# Tuning a nanobody against a bacterial phosphotransferase

The target is phosphoenolpyruvate–glycerone phosphotransferase from Bacillota, possibly a single domain of it: MIGLVIVSHSPKIAEGIVELCYEMVDEEIKIIPAGGTKDGRIGTDPIRIKEAIEKVYDEDGVGIIVDIGSSLMNAELAIELLEEKVRKKVIILDTPIVEGSISVAVQAYISNNMEDVLKAAEEARTTKKLQEQP

The starting binder is a nanobody: QVQLQESGGGLVQAGGSLRLSCAASGTISKAYQMGWYRQAPGKEREFVATITSPGITDYADSVKGRFTISRDNAKNTVYLQMNSLKPEDTAVYYCAVGRISLYFTESEVDYWGQGTQVTVSS

Co-folded model of the target and the binder:
């Protein structure tokens, strides 16, 4: 089943998002946080991200969701450190970290299909929170 | 309000095996992991193993290849199969439950069990 890695500068934000995802999906899907630095401070660490990817990896692939700033760069570095067979199955999803993670987790759980997961990520990215009134 | 009850401890000869169980009462979120810590006399409590609901595991280096953690999600019960036991495995083993994190540190444990004694004689 497709696994998910949640990357945030705040380890608490990443853990909270994992908690939210599990309110919507069952226990078969692997979702793991990779926030903070090695010493538990605010930041991101490509070694921590790489280890998280390896912990959730199977043949169906891994989706990575990042927050702001250098999280994207460190996720890209982590992917470059992976073995080739794993690296080919890992994709960074361009989606808002909270609503995108929930939408992606639901889609991964339901269909286990990366094309559908990519579509869910895109839909979350373009969905407005505020409705226009008539 | 999670209560943890360990069982399966005891006295065993070096090279032997034991299986620990930890049953949780109450509701455990799917966003939690369950695991084991241990404390030998006069030493600090140390991480042994952890498992998440979907089966992501981690082990202390000192037990890798000898200990196996498993989980029955329907029963909210975690098991620790301890093979090839050594005298240095002698400790009180504590069930621990906390939120899923990349590493299961003691500060992230929300609930502790009472502990069960494991004694490995030479």
């Amino acid at each position: 089943m497709i696994g998910l890695v949640i990357v945030s500068h705040s380890p608490k934000i990443a853990e909270g998002i994992v908690e939210l995802c599990y309110e919507m999906v069952d226990e078969e899907i692997k979702i793991i946080p990779a926030g903070g630095t090695k010493d538990g401070r605010i930041g991101t660490d490509p070694i921590r991200i790489k280890e998280a990817i390896e912990k959730v990896y199977d043949e169906d692939g891994v989706g990575i969701i990042v927050d702001i700033g250098s999280s994207l760069m460190n996720a890209e570095l982590a992917i470059e450190l992976l073995e080739e067979k794993v690296r080919k199955k890992v994709i960074i999803l361009d989606t808002p970290i909270v609503e995108g993670s929930i939408s992606v987790a639901v889609q991964a759980y339901i269909s286990n299909n990366m094309e559908d997961v990519l579509k869910a990520a895109e839909e979350a990215r373009t969905t407005k929170k505020l409705q226009e009134q008539p | 309000q999670v209560q943890l009850q360990e069982s399966g401890g005891g006295l065993v000869q070096a090279g032997g095996s034991l299986r620990l169980s930890c049953a949780a009462s109450g509701t455990i979120s799917k966003a939690y992991q369950m695991g084991w810590y241990r404390q030998a006399p006069g030493k600090e409590r140390e991480f042994v193993a952890t498992i998440t609901s979907p089966g992501i595991t981690d082990y202390a280096d000192s037990v890798k290849g000898r200990f196996t953690i498993s989980r029955d999600n329907a029963k909210n019960t975690v098991y620790l199969q301890m093979n090839s036991l050594k005298p240095e495995d002698t400790a009180v083993y504590y069930c621990a439950v906390g939120r899923i994190s990349l590493y299961f540190t003691e500060s992230e444990v929300d609930y502790w069990g009472q502990g069960t004694q494991v004694t490995v004689s030479s």

The site on the target includes a helix carrying Glu15, Glu19 and Tyr22, a loop with Asp26, Glu27 and Lys30, a strand from Ile31 to Ala34, and another helix presenting Arg48, Glu51, Ala52 and Lys55. Numbering is sequential along each chain, not an antibody scheme.

Nothing here is measured: all structures and effects on binding are computed. Each design is built on and compared with the reference, the best design so far.

## Design 1: K30N and Y103F

In CDR1, binder Lys30 hydrogen-bonds to the backbone of target Tyr22 and Val25. In CDR3, Tyr103 hydrogen-bonds to target Glu51 and rests against Arg48. Is this variant predicted to lose affinity?

Result: Yes, predicted affinity falls. Asn30 and Phe103 still touch the target, but their hydrogen bonds are gone, probably because asparagine is too short and phenylalanine has no hydroxyl. The starting design remains the reference.

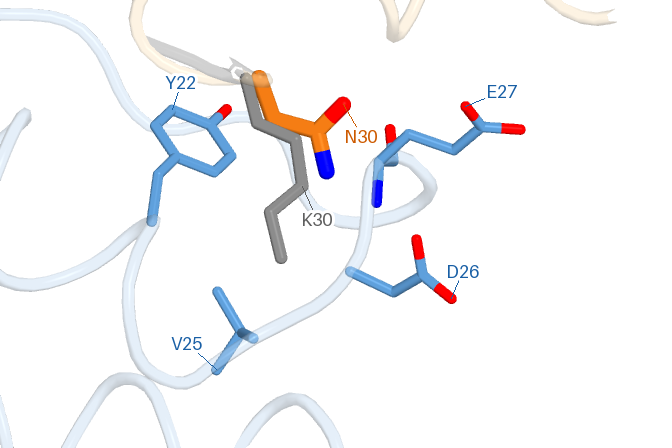
K30N near target Tyr22, Val25, Asp26 and Glu27, with the old side chain gray, the new one orange and the target blue. These views use one predicted model apiece and draw its polar contacts as dashes; the text counts only contacts that most of the models share.

## Design 2: S53K and L102W

Binder Ser53 in CDR2 touches target Glu27. Leu102 in CDR3 nestles against target Arg48, Ala52 and Lys55. Would these mutations be expected to compromise the binder's hold?

Result: Yes, the predicted hold is far weaker, and the model finds no reliable way to seat the binder. Lysine should suit an acidic neighbor, so the bulky tryptophan is the likelier suspect.

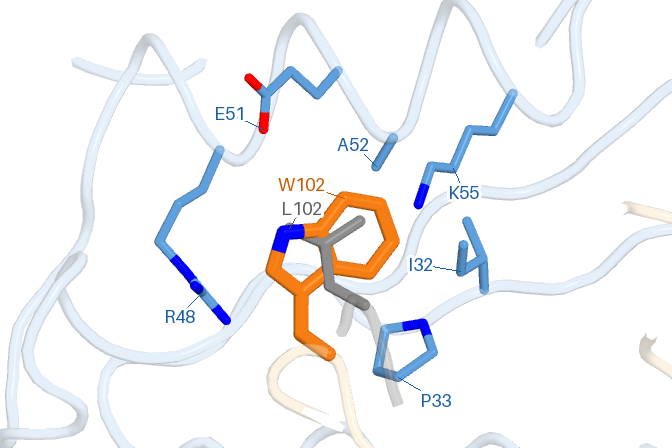
L102W, overlaid on the reference pose, near target Arg48, Ala52 and Lys55.

## Design 3: A31E, P54Y and R99N

Binder Ala31 lies against target Glu19 and Tyr22, Pro54 against target Glu28, Ile29 and Lys30, and Arg99 forms a salt bridge with target Glu19. What is the predicted consequence for engagement?

Result: Probably much weaker engagement, with no dependable pose. Adding an acid near Glu19 while removing its positive partner may be costly, as may the large ring at 54.

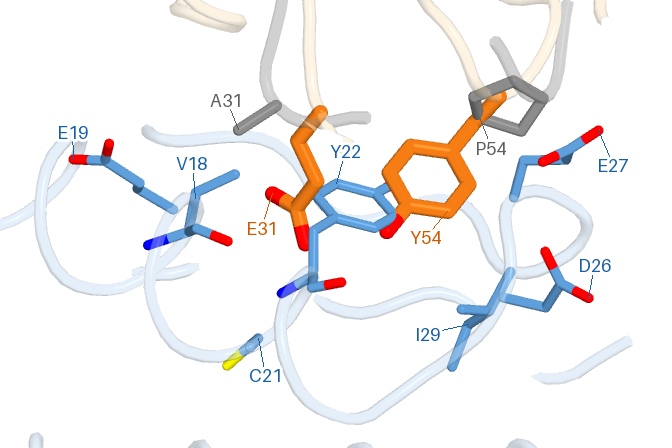
P54Y and A31E, overlaid on the reference pose, near target Glu19, Tyr22 and Glu27.

## Design 4: P54W, S101K and L102E

Binder Pro54 sits on the target loop, Ser101 grazes target Glu15 and Pro33, and Leu102 meets the Arg48 helix. Does the variant lose affinity in the model?

Result: Yes, predicted affinity drops sharply and the binding mode becomes uncertain. Tryptophan may crowd the loop, and Glu102 could be repelled by target Glu51 despite the basic residues nearby.

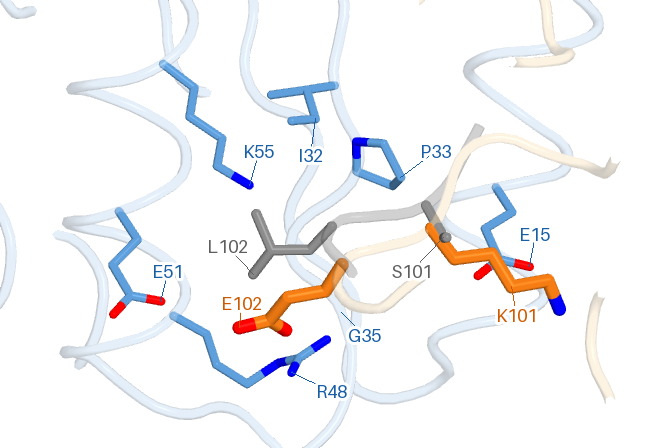
L102E and S101K, overlaid on the reference pose, near target Glu15, Arg48, Glu51 and Lys55.

## Design 5: A31L, I56D and L102W

Binder Ile56 leans on target Lys30 and Lys55, while Ala31 touches target Tyr22 and Leu102 touches target Ala52. Is the hold expected to suffer?

Result: Yes, severely, with no convincing modelled complex. Trp102 is again a suspect, though Leu31 adds bulk too and Asp56 gives up a hydrophobic surface.

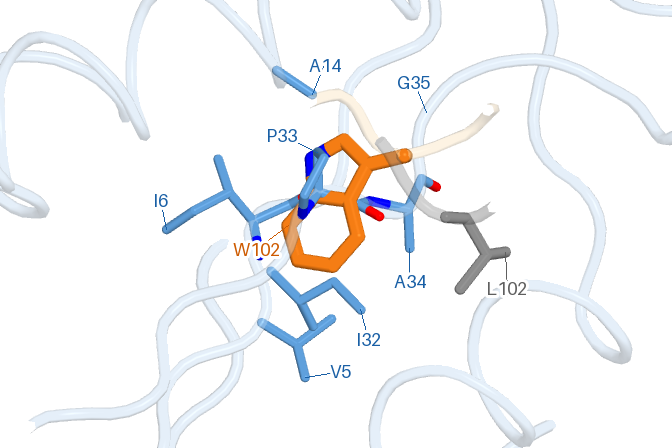
L102W, overlaid on the reference pose, near target Ile32, Pro33 and Ala34.

## Design 6: P54M, D58G and I100T

Binder Asp58 pairs with target Lys55, Pro54 rests on the target loop, and Ile100 brushes target Tyr22 and Pro33. Predict the effect on engagement.

Result: Predicted engagement is far weaker, and the binder's placement is unclear. Glycine cannot make the salt bridge, and methionine may be too long for position 54.

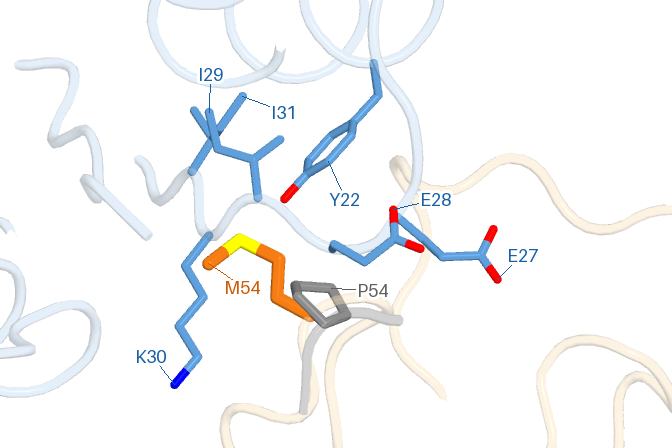
P54M, overlaid on the reference pose, near target Glu28, Ile29 and Lys30.

## Design 7: Q33M and E108D

Binder Gln33 has no consistent target contact, and Glu108 in CDR3 sits near the like-charged target Glu15. Is affinity predicted to fall?

Result: Yes, modelled affinity falls a long way, with no trustworthy pose. Aspartate keeps the like charge, but the contacts do not explain so large a loss.

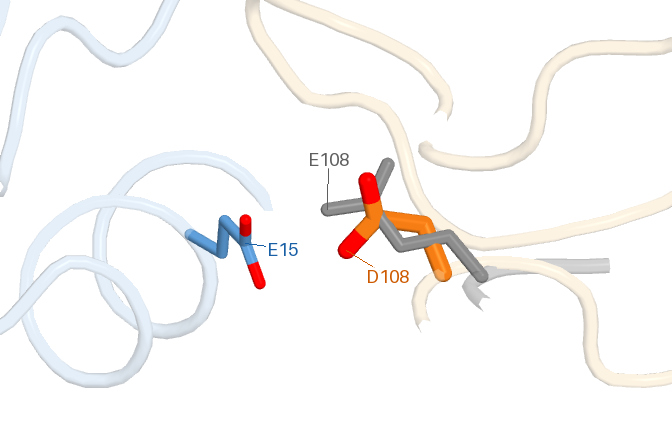
E108D beside target Glu15.

## Design 8: A31V, S53G and S101G

Binder Ala31 contacts target Glu19 and Tyr22, Ser53 contacts target Glu27, and Ser101 skims target Glu15 and Pro33. Would the modelled hold be compromised?

Result: Yes, it is predicted to loosen. Val31 keeps the same partners, but Gly53 hardly reaches Glu27, and binder Asn73 no longer lies snugly against it. Thinner packing around this loop may be the cost.

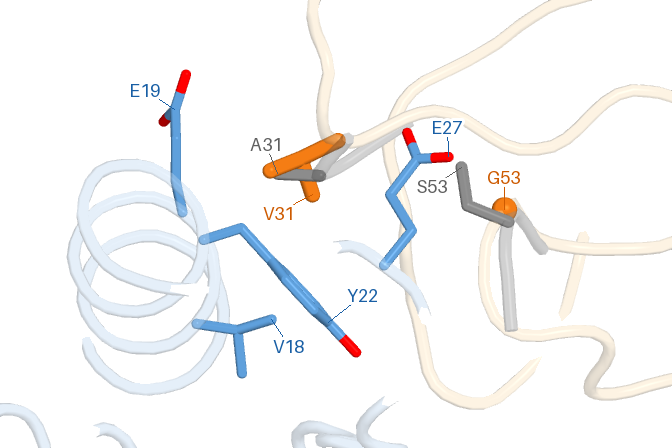
A31V and S53G near target Glu19, Tyr22 and Glu27.

## Design 9: P54V and R99S

Binder Pro54 lies along target Glu28 to Lys30, and Arg99 pairs with target Glu19. How is engagement predicted to change?

Result: It is probably much weaker, and the model settles on no clear pose. Serine forfeits the salt bridge, and branched valine may fit poorly where proline sat.

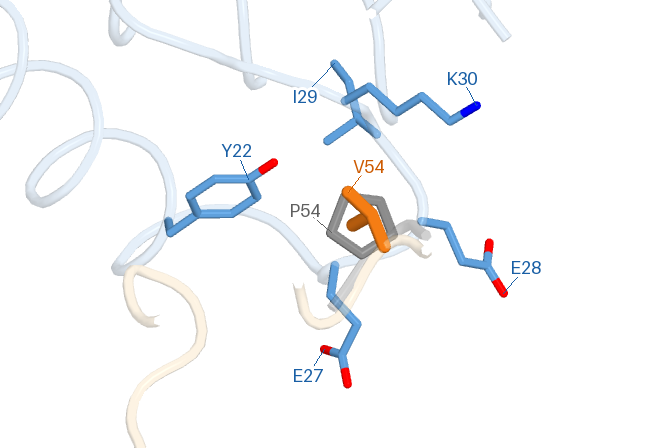
P54V near target Glu28, Ile29 and Lys30.

## Design 10: A31Y, D58Q and L102I

Binder Ala31 faces target Tyr22, while Asp58 and Leu102 both contact target Lys55. Does this variant lose predicted affinity?

Result: Yes, a great deal, and no reliable complex emerges. Tyrosine may overfill alanine's space, glutamine lacks the charge for Lys55, and isoleucine branches closer to the backbone. Any of these could matter.

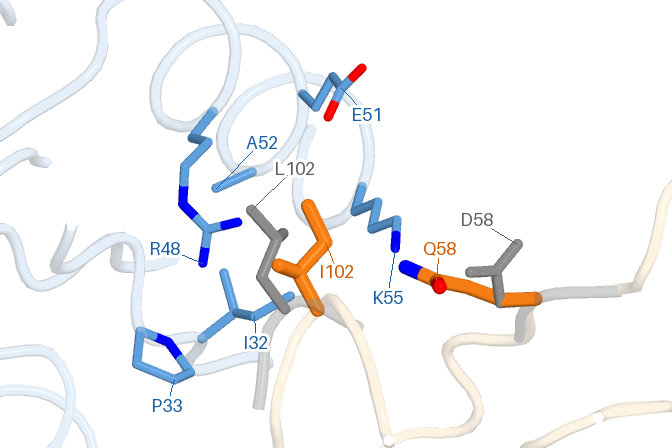
L102I and D58Q, overlaid on the reference pose, near target Arg48, Ala52 and Lys55.

## Design 11: K30H and P54I

Binder Lys30 reaches the backbone of target Tyr22 and Val25, and Pro54 touches target Glu28 to Lys30. Would these mutations be expected to weaken the hold?

Result: Yes, the predicted hold is far poorer and the pose uncertain. Histidine probably lacks lysine's reach, and isoleucine again puts more bulk at 54.

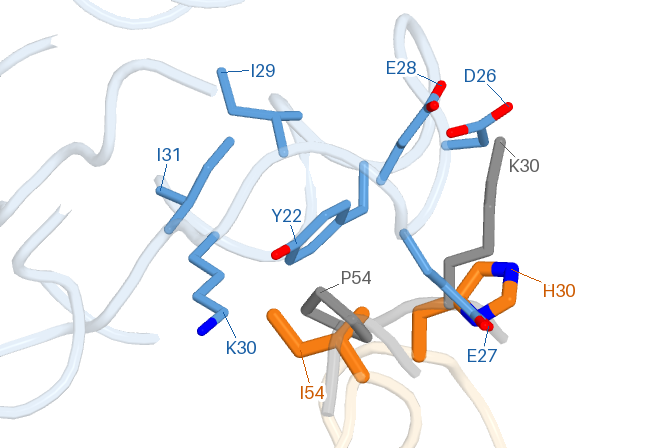
K30H and P54I near target Tyr22, Asp26, Glu27 and Ile29.

## Design 12: A31G, L102P and S107E

Binder Ala31 touches target Glu19 and Tyr22, the backbone of Leu102 hydrogen-bonds to target Lys55, and Ser107 makes no lasting contact. Predict the consequence for engagement.

Result: Much weaker engagement is predicted, without a credible pose. Proline may distort CDR3 and disturb that backbone bond, while glycine removes packing at 31.

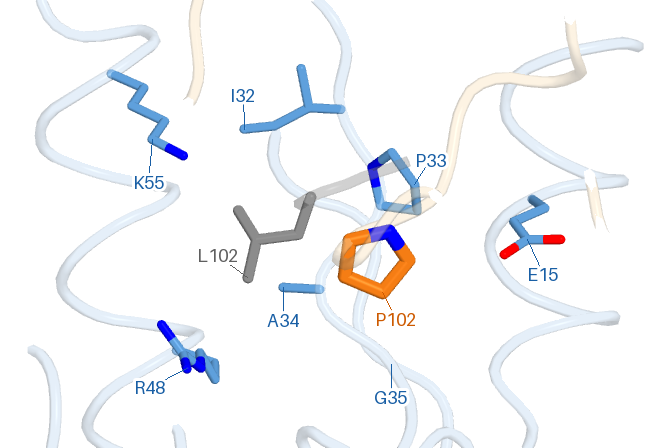
L102P near target Pro33, Arg48 and Lys55.

## Design 13: K30Y and I100P

Binder Lys30 bonds to the backbone of target Tyr22 and Val25, and Ile100 lightly touches target Tyr22 and Pro33. Is affinity lost in the model?

Result: Yes, predicted affinity is far lower, and the binder has no well-defined position. Tyrosine is probably a poor substitute for lysine's flexible, charged tip, and proline may bend CDR3.

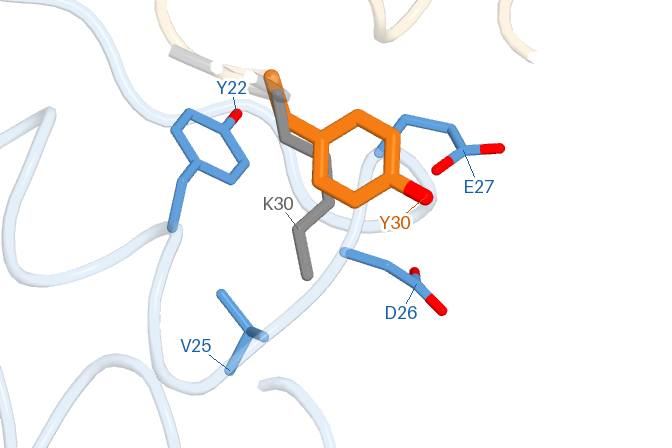
K30Y near target Tyr22, Val25, Asp26 and Glu27.

## Design 14: S53R, P54A and L102Q

Binder Ser53 touches target Glu27, Pro54 lies along the same loop, and Leu102 contacts target Arg48, Ala52 and Lys55. Is the hold expected to be compromised?

Result: No, it is predicted to tighten, and this design becomes the reference. Arg53 forms a salt bridge with Glu27, while binder Asn73 loses its hydrogen bond there. Ala54 bonds backbone to backbone with Glu27, plausibly because it has the amide hydrogen that proline lacks and little bulk.

Gln102 keeps the backbone bond to Lys55, touches target Ala34 and adds a hydrogen bond to the backbone of Arg48. All three mutations make new polar contacts, so none can take sole credit.

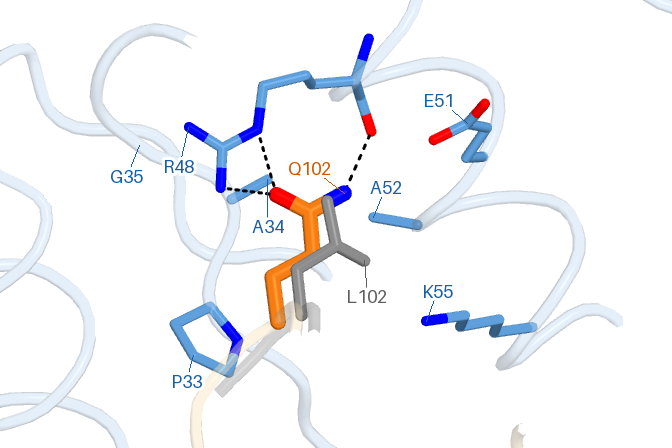
L102Q near target Ala34, Arg48 and Lys55.

## Design 15: G55D and E108K

Binder Gly55 only grazes target Lys30, and Glu108 still sits near target Glu15. What does the model predict for engagement?

Result: Probably stronger engagement, so both mutations join the reference. Lys108 turns a like-charge encounter into a salt bridge with Glu15. That seems the likelier source of the gain, since Asp55 remains marginal, though neither is tested alone. The design improves even though binder Ala54 loses its backbone bond.

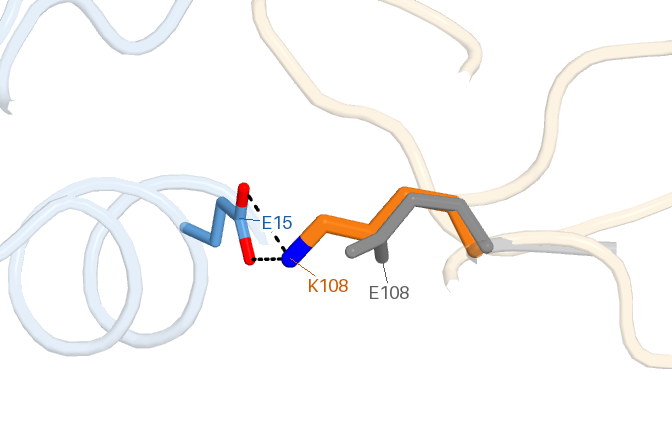
E108K beside target Glu15.

## Design 16: R53S, Q102L and T105Y

Binder Arg53 pairs with target Glu27, Gln102 bonds to the backbone of target Arg48, and Thr105 has no regular partner. Is this variant predicted to lose affinity?

Result: Yes, computed affinity declines, and the reference stands. Restoring serine and leucine removes both interactions, and a new hydrogen bond from Tyr105 to the backbone of target Lys38 apparently cannot compensate. This supports Arg53 and Gln102 as a pair.

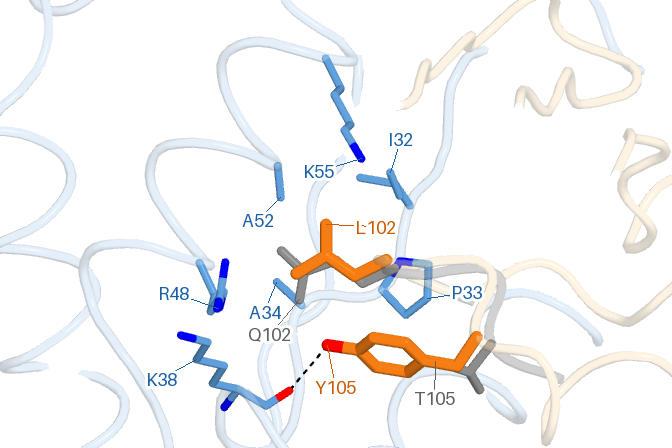
Q102L and T105Y near target Lys38, Arg48, Ala52 and Lys55.

## Design 17: K30L, Q102Y and T105D

Binder Lys30 now has a salt bridge to target Asp26 alongside its hydrogen bonds. Gln102 bonds to target Arg48 and Lys55, and Thr105 stays clear of the target. Would the modelled hold suffer?

Result: Yes, it is predicted to be far weaker. Leu30 offers only packing, and Asp105 finds no steady partner. Tyr102 drops glutamine's bonds and hydrogen-bonds to target Glu51, which binder Tyr103 then loses. Packing seems unable to replace these polar anchors.

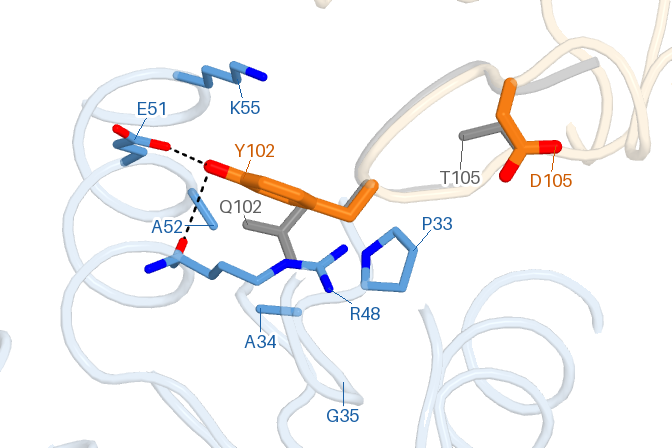
Q102Y and T105D near target Arg48, Glu51, Ala52 and Lys55.

## Design 18: R99D and S101T

In the reference, binder Arg99 only brushes target Glu19, and Ser101 rests against target Glu15. Predict the effect on engagement.

Result: Predicted engagement is much weaker. The binder shifts, neither new residue keeps a steady contact, and binder Lys30 loses its bonds to target Val25 and Asp26. Aspartate may be repelled by the acidic helix, though threonine's extra methyl could contribute.

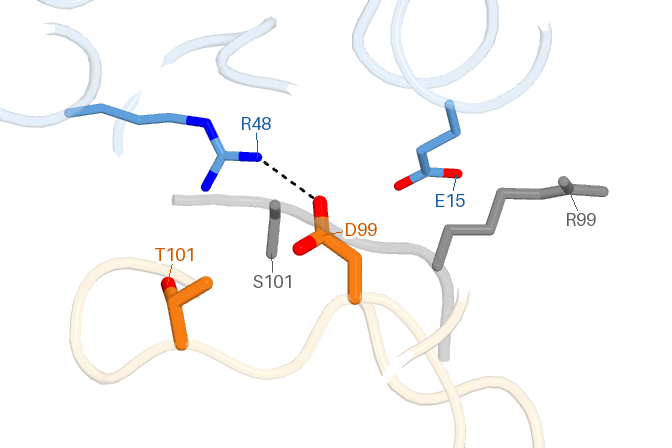
S101T and R99D near target Glu15 and Arg48, with the old binder overlaid on the new pose.

## The final design

Design 15 is the best overall, carrying S53R, P54A, G55D, L102Q and E108K. It is predicted to bind far better than the start, with a confidently modelled interface.

Its sequence is: QVQLQESGGGLVQAGGSLRLSCAASGTISKAYQMGWYRQAPGKEREFVATITRADITDYADSVKGRFTISRDNAKNTVYLQMNSLKPEDTAVYYCAVGRISQYFTESKVDYWGQGTQVTVSS

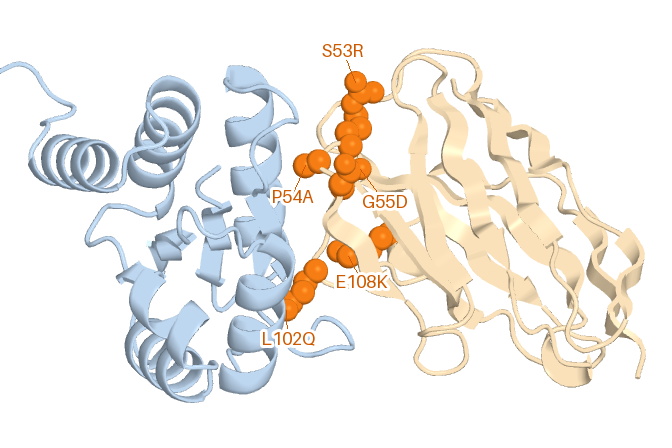
The final complex, with the target pale blue, the binder pale orange and the mutated side chains as orange spheres.

## What this target wants

The predictions favor long, positive binder side chains facing the target's acids: Lys30 for Asp26 and the nearby backbone, Arg53 for Glu27, and Lys108 for Glu15. Around the target's Arg48 helix, they favor neutral hydrogen bonders, Gln102 for the Arg48 backbone and Tyr103 for Glu51, with Asp58 pairing with target Lys55.

Between these anchors, the favored packing comes from small alanines at binder positions 31 and 54, Ile56 against target Lys30, Ile32 and Lys55, and Ile100 against target Tyr22 and Pro33.

The predictions disfavor replacing binder Lys30 or Arg99, enlarging 31 or 54, placing aromatics at 102, and putting proline at 100 or 102. Because every design changes several residues at once, these are tendencies rather than isolated effects.